# Editing a nanobody against an HTH-like domain-containing protein

Target, an HTH-like domain-containing protein from Enterobacterales: MKYVFIEKHQAEFSIKAMCRVLQVARSGWYAWRQRRHQINRRQQFRLVCDDAVRQTFAKAKQRYGAPRLADELPEYNIKTIAASLRRQGLRAKASRRFSPLSYREHV

Starting nanobody: EVQLVESGGGLVQPGGSLRLSCVGSGRTSGILYTGWYRQAPGQEPEFLARIYYDGLTDYADSVKGRFTISRDLAKSTVYLQMDYLKPEDTAVYYCNAELVRRGDNAWGQGTQVTVSS

The site comprised a target helix carrying R41, Q44, F45, L47, V48 and D51, together with a loop carrying P74, E75 and Y76. The binder's CDR2 loop met the helix, while CDR1 and CDR3 each reached both parts. Numbering is sequential along each chain and follows no antibody scheme. All structures and outcomes were computed by a prediction model, not measured, and real binding may differ.

Mutant 1. I31M changed a CDR1 residue that only grazed target V48. Predicted affinity for the target: about the same. Methionine also just brushed V48, probably too peripheral a contact to matter, although binder Y33 now rested against target R41 and Q44. The starting design was retained.

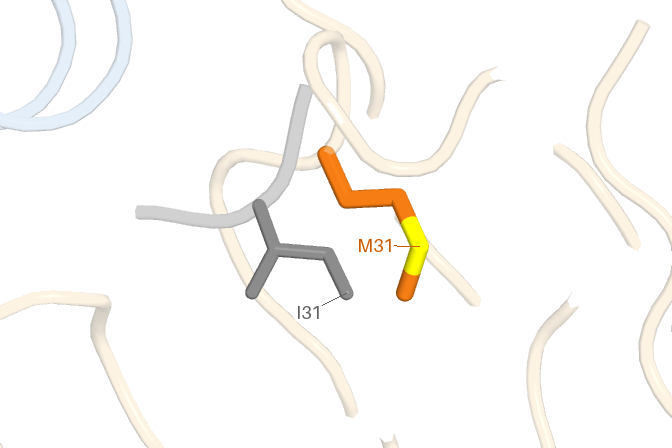
I31M, with the old side chain gray and the new one orange; target residues, blue in other close-ups, are too distant to appear. Each close-up shows one of several predicted models, with close polar atoms joined by dashes; a bond that most other predictions lack is treated as absent in the text.

Mutant 2. Y53D replaced a CDR2 tyrosine that lay against target L47, V48 and D51, hydrogen bonding to D51 and, through its backbone, to Q44. Predicted consequence: greatly weakened binding. The binder could not be placed reliably. Aspartate likely gave up the ring's packing while bringing a negative charge toward D51.

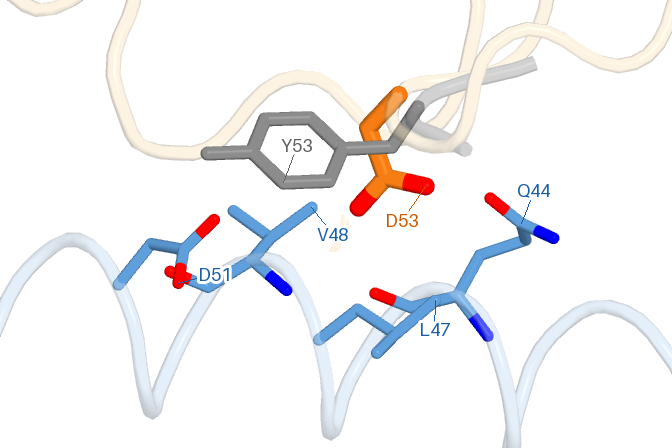
Y53D laid onto the earlier pose, with target Q44, L47, V48 and D51.

Mutant 3. R50Y+L99P changed a CDR2 arginine that skimmed target H37 and a CDR3 leucine whose backbone hydrogen bonded to target R41. This binder was predicted to underperform the best design so far. No dependable pose emerged. Proline may have distorted the backbone facing R41, but the two edits could not be separated.

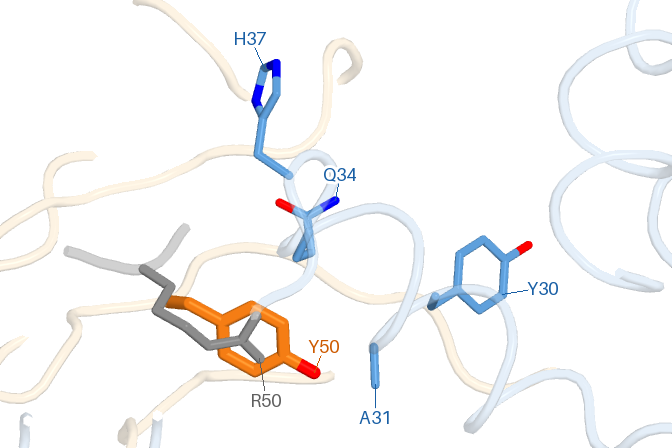
R50Y with target Y30, A31, Q34 and H37.

Mutant 4. R102K altered a CDR3 arginine close to the like charge of target R41. With the best design so far as the baseline, modelled affinity stayed about level. Lysine made only glancing contact with R41 and was still positive, so the electrostatics probably changed little. The edit was not kept.

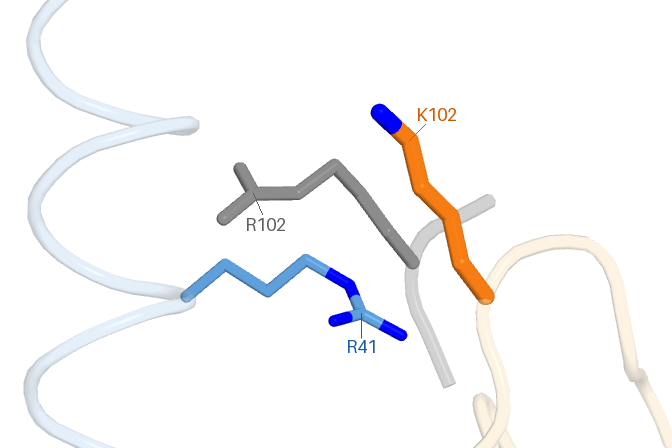
R102K with target R41.

Mutant 5. Y33H replaced a CDR1 tyrosine in marginal contact with target H37. Predicted affinity: roughly maintained. Histidine found no consistent partner. Binder V100 gained packing against target V48, while binder S29 lost its backbone hydrogen bond to target Y76, possibly an even trade. The starting design remained in place.

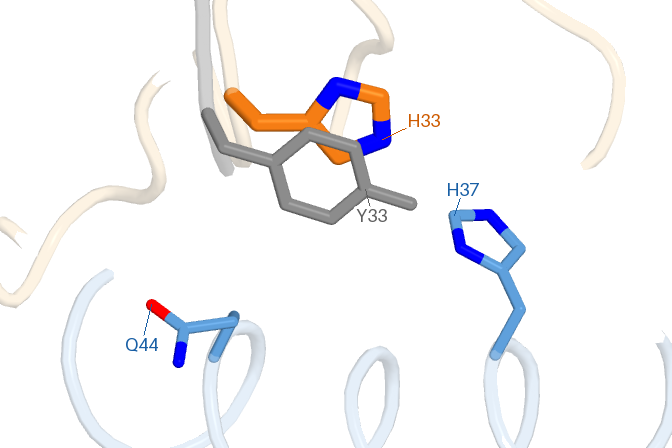
Y33H with target H37 and Q44.

Mutant 6. Y33I put a branched aliphatic side chain in place of the same tyrosine near target H37. Computed consequence: strengthened binding. I33 packed against target R41, and binder R50, Y52 and Y53 gained packing with target H37, N40 and Q44, respectively. Binder R27 let go of target E72 and P74, and binder S29 lost its hydrogen bond to target E75. Isoleucine may have suited the hydrocarbon stem of R41 better than either polar ring, letting CDR2 settle against the helix. Y33I was carried forward.

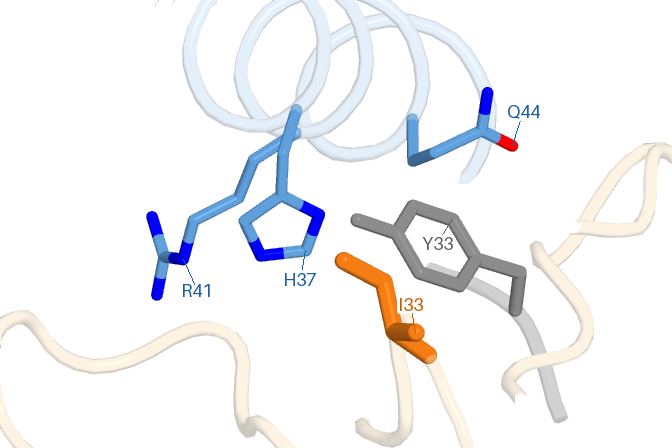
Y33I with target H37, R41 and Q44.

Mutant 7. V100P changed a CDR3 valine nestled against target F45, E75 and Y76. The resulting binder was predicted to outbind the best design so far. Proline kept all three contacts and made a backbone hydrogen bond to target R41, while binder D54 lost its packing with target L47. The ring restricts backbone motion and plausibly held CDR3 in a suitable shape. V100P was kept alongside Y33I.

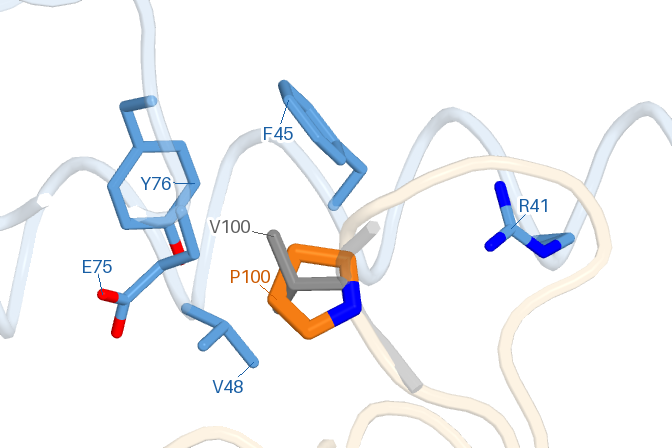
V100P with target R41, F45, V48, E75 and Y76.

Mutant 8. L32F+Y52T changed a CDR1 leucine seated among target R41, Q44, F45 and V48, and a CDR2 tyrosine that contacted target H37, N40 and Q44, with a hydrogen bond to H37. Against the best design so far, the pair sharply lowered predicted affinity. The pose shifted: F32 missed F45, T52 met target I39 and Q44, and binder I33 and R50 parted from R41 and H37, respectively. Crowding by phenylalanine, loss of the tyrosine, or both could have been responsible.

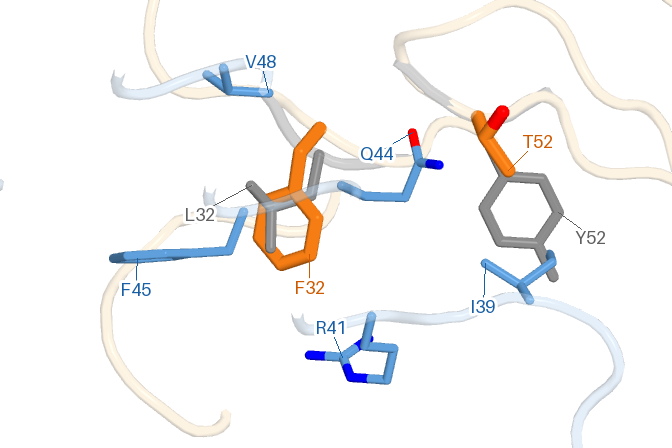
L32F+Y52T, with the old binder laid onto the new pose beside target I39, R41, Q44, F45 and V48.

Mutant 9. L32V shortened that leucine among target R41, Q44, F45 and V48. Predicted affinity: worsened. Valine kept three partners but appeared too short to reach R41. Binder Y52 also lost packing with target H37, and binder D58 lost a salt bridge to target R33, although binder D54 regained target L47.

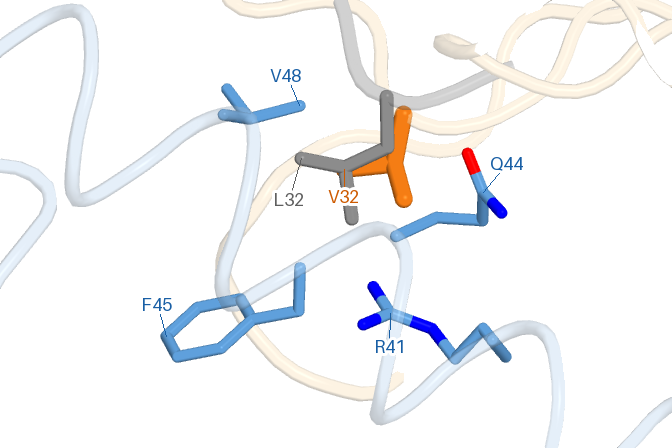
L32V with target R41, Q44, F45 and V48.

Mutant 10. I31N+R50S replaced the isoleucine at the edge of target V48 and the arginine that now leaned on and hydrogen bonded to target H37. Modelled consequence: much weaker binding. The binder's placement was uncertain. Serine was probably too short to reach H37, though the polar asparagine may also have contributed.

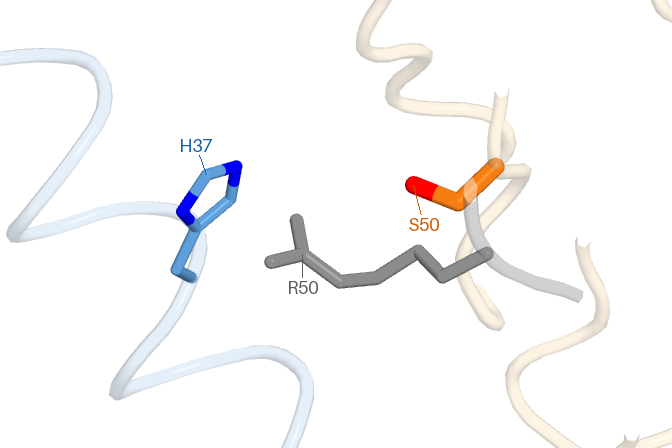
R50S with target H37.

Mutant 11. G30S+E98D changed a CDR1 glycine that grazed target V48 and a CDR3 glutamate that hydrogen bonded to target H37 and formed a salt bridge with target R41. This binder outbound the best design so far in the prediction. S30 only brushed target V48 and E75. D98 kept the salt bridge and added packing against R41, while both it and binder R50 lacked the earlier hydrogen bonds to H37. The shorter acid may have fitted R41 more snugly, or serine may have steadied CDR1; neither was tested alone. Both were carried forward.

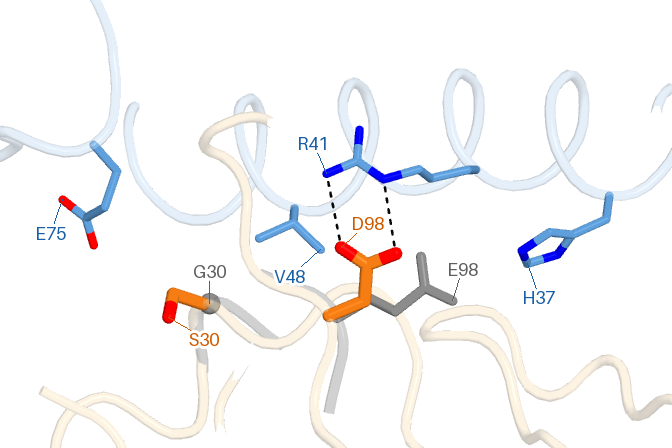
G30S+E98D with target H37, R41, V48 and E75.

Mutant 12. P100R replaced the proline lying against target F45, E75 and Y76. Relative to the best design so far, it lowered computed affinity by a large margin. Arginine retained only F45. Binder R101 lost a hydrogen bond to the backbone of target P74, gaining one from its own backbone to target R41. A long, charged side chain seemed ill suited to this spot, despite the acidic E75 nearby.

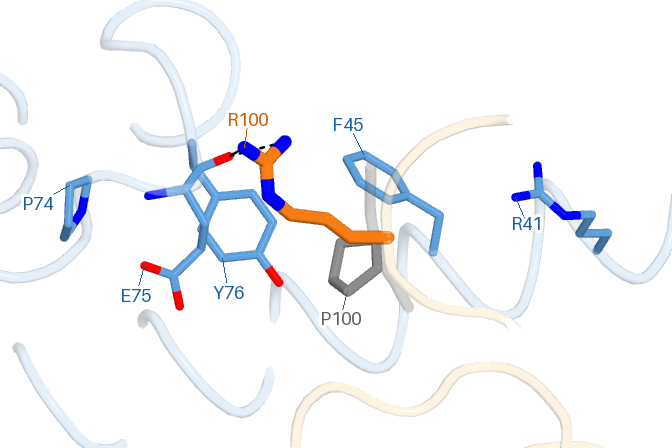
P100R with target R41, F45, P74, E75 and Y76.

Mutant 13. L32P changed the leucine contacting target R41, Q44, F45 and V48. Expected affinity: greatly worsened. No trustworthy arrangement of the complex was found. Proline lacks leucine's reach and may also have bent CDR1 out of shape.

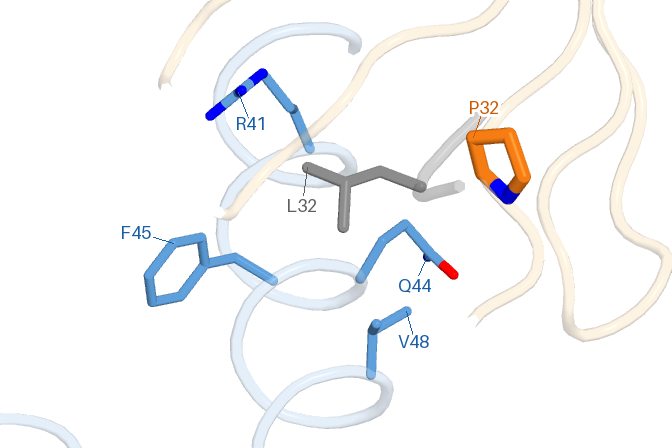
L32P laid onto the earlier pose, with target R41, Q44, F45 and V48.

Mutant 14. P100L put a larger hydrophobic residue where proline met target F45, E75 and Y76. Predicted consequence: weakened binding. Leucine kept those contacts and made a backbone hydrogen bond to target R41, but the bond from binder R101 to target P74 was lost again. This suggested that loop shape mattered more than the bond to R41.

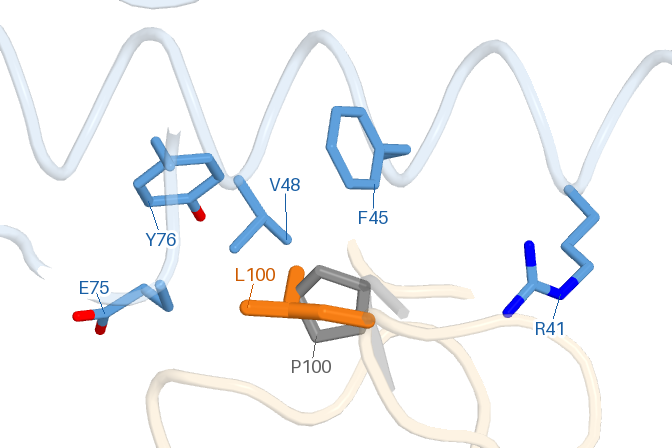
P100L with target R41, F45, V48, E75 and Y76.

Mutant 15. P100V returned the starting valine to proline's place against target F45, E75 and Y76. This binder was expected to underperform the best design so far. Valine had the same partners, and binder R27 regained a hydrogen bond to the backbone of target E72. Binder R101 once more lost target P74, consistent with proline organizing the neighboring backbone.

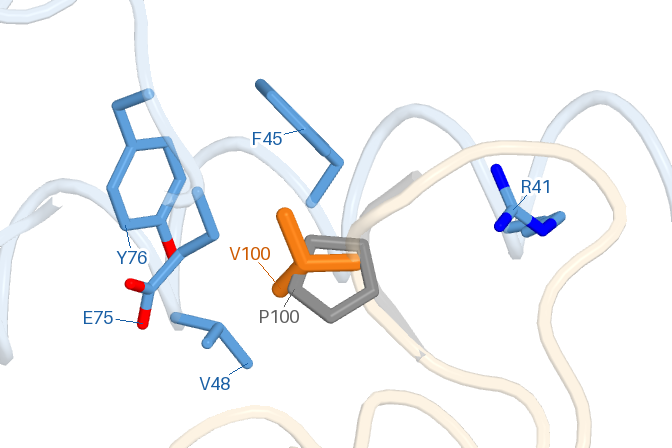
P100V with target R41, F45, V48, E75 and Y76.

Mutant 16. Y53L replaced the tyrosine that spanned target Q44, L47, V48 and D51 and hydrogen bonded to D51. With the best design so far as the baseline, predicted affinity fell steeply. Leucine kept only the backbone hydrogen bond to Q44. Binder D54 lost packing with Q44, as did framework K64 with target A11. Hydrophobicity alone apparently could not substitute for a long, flat ring tipped with a hydroxyl.

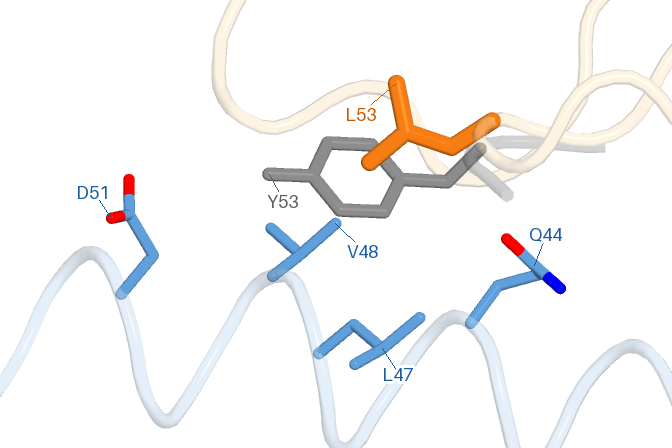
Y53L with target Q44, L47, V48 and D51.

Mutant 17. R27G+D98N changed two salt-bridging residues, the CDR1 arginine paired with target E75 and the CDR3 aspartate paired with target R41. Modelled affinity: much worse. The prediction settled on no reliable pose. Neither neutral replacement can form a salt bridge, a likely cause, though each edit's share remained unknown.

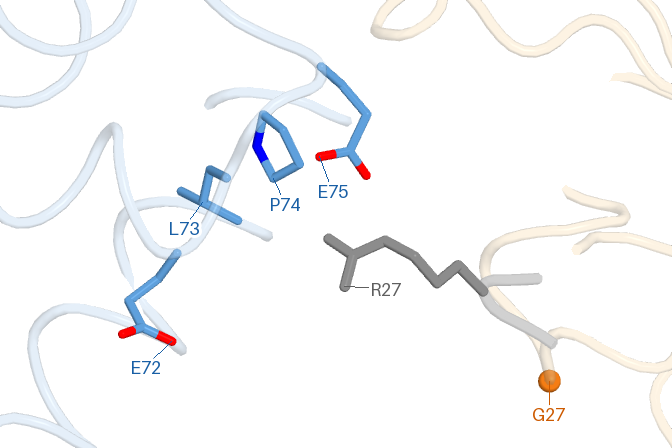
R27G laid onto the earlier pose, with target E72, L73, P74 and E75.

The best design overall was mutant 11, carrying G30S+Y33I+E98D+V100P. It was predicted to bind far better than the start, with moderate confidence in its modelled interface.

Final nanobody: EVQLVESGGGLVQPGGSLRLSCVGSGRTSSILITGWYRQAPGQEPEFLARIYYDGLTDYADSVKGRFTISRDLAKSTVYLQMDYLKPEDTAVYYCNADLPRRGDNAWGQGTQVTVSS

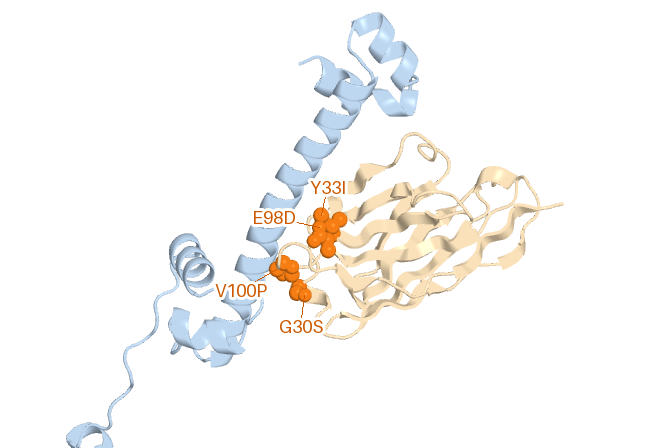
The final complex, with the target pale blue, the binder pale orange and side chains that differ from the start as orange spheres.

Against this target, the predictions favored close packing along the helix: binder leucine at 32 among target R41, Q44, F45 and V48, isoleucine at 33 against R41, and tyrosine at 53 reaching across L47 and V48 to D51. At binder position 100, facing target F45, E75 and Y76, they preferred rigid proline to valine, leucine and especially arginine.

They also appeared to favor binder aspartate at 98 for target R41, arginine at 27 for target E75, and binder R50 and Y52 beside target H37, although these positions, like 30, were tested only in paired edits. Conservative swaps at 31 and 102 made little difference. The predictions argued against shortening binder L32, replacing Y53 with an acid or an aliphatic residue, removing the salt bridges at 27 and 98 together, or assuming that proline would suit other loop positions as it did 100.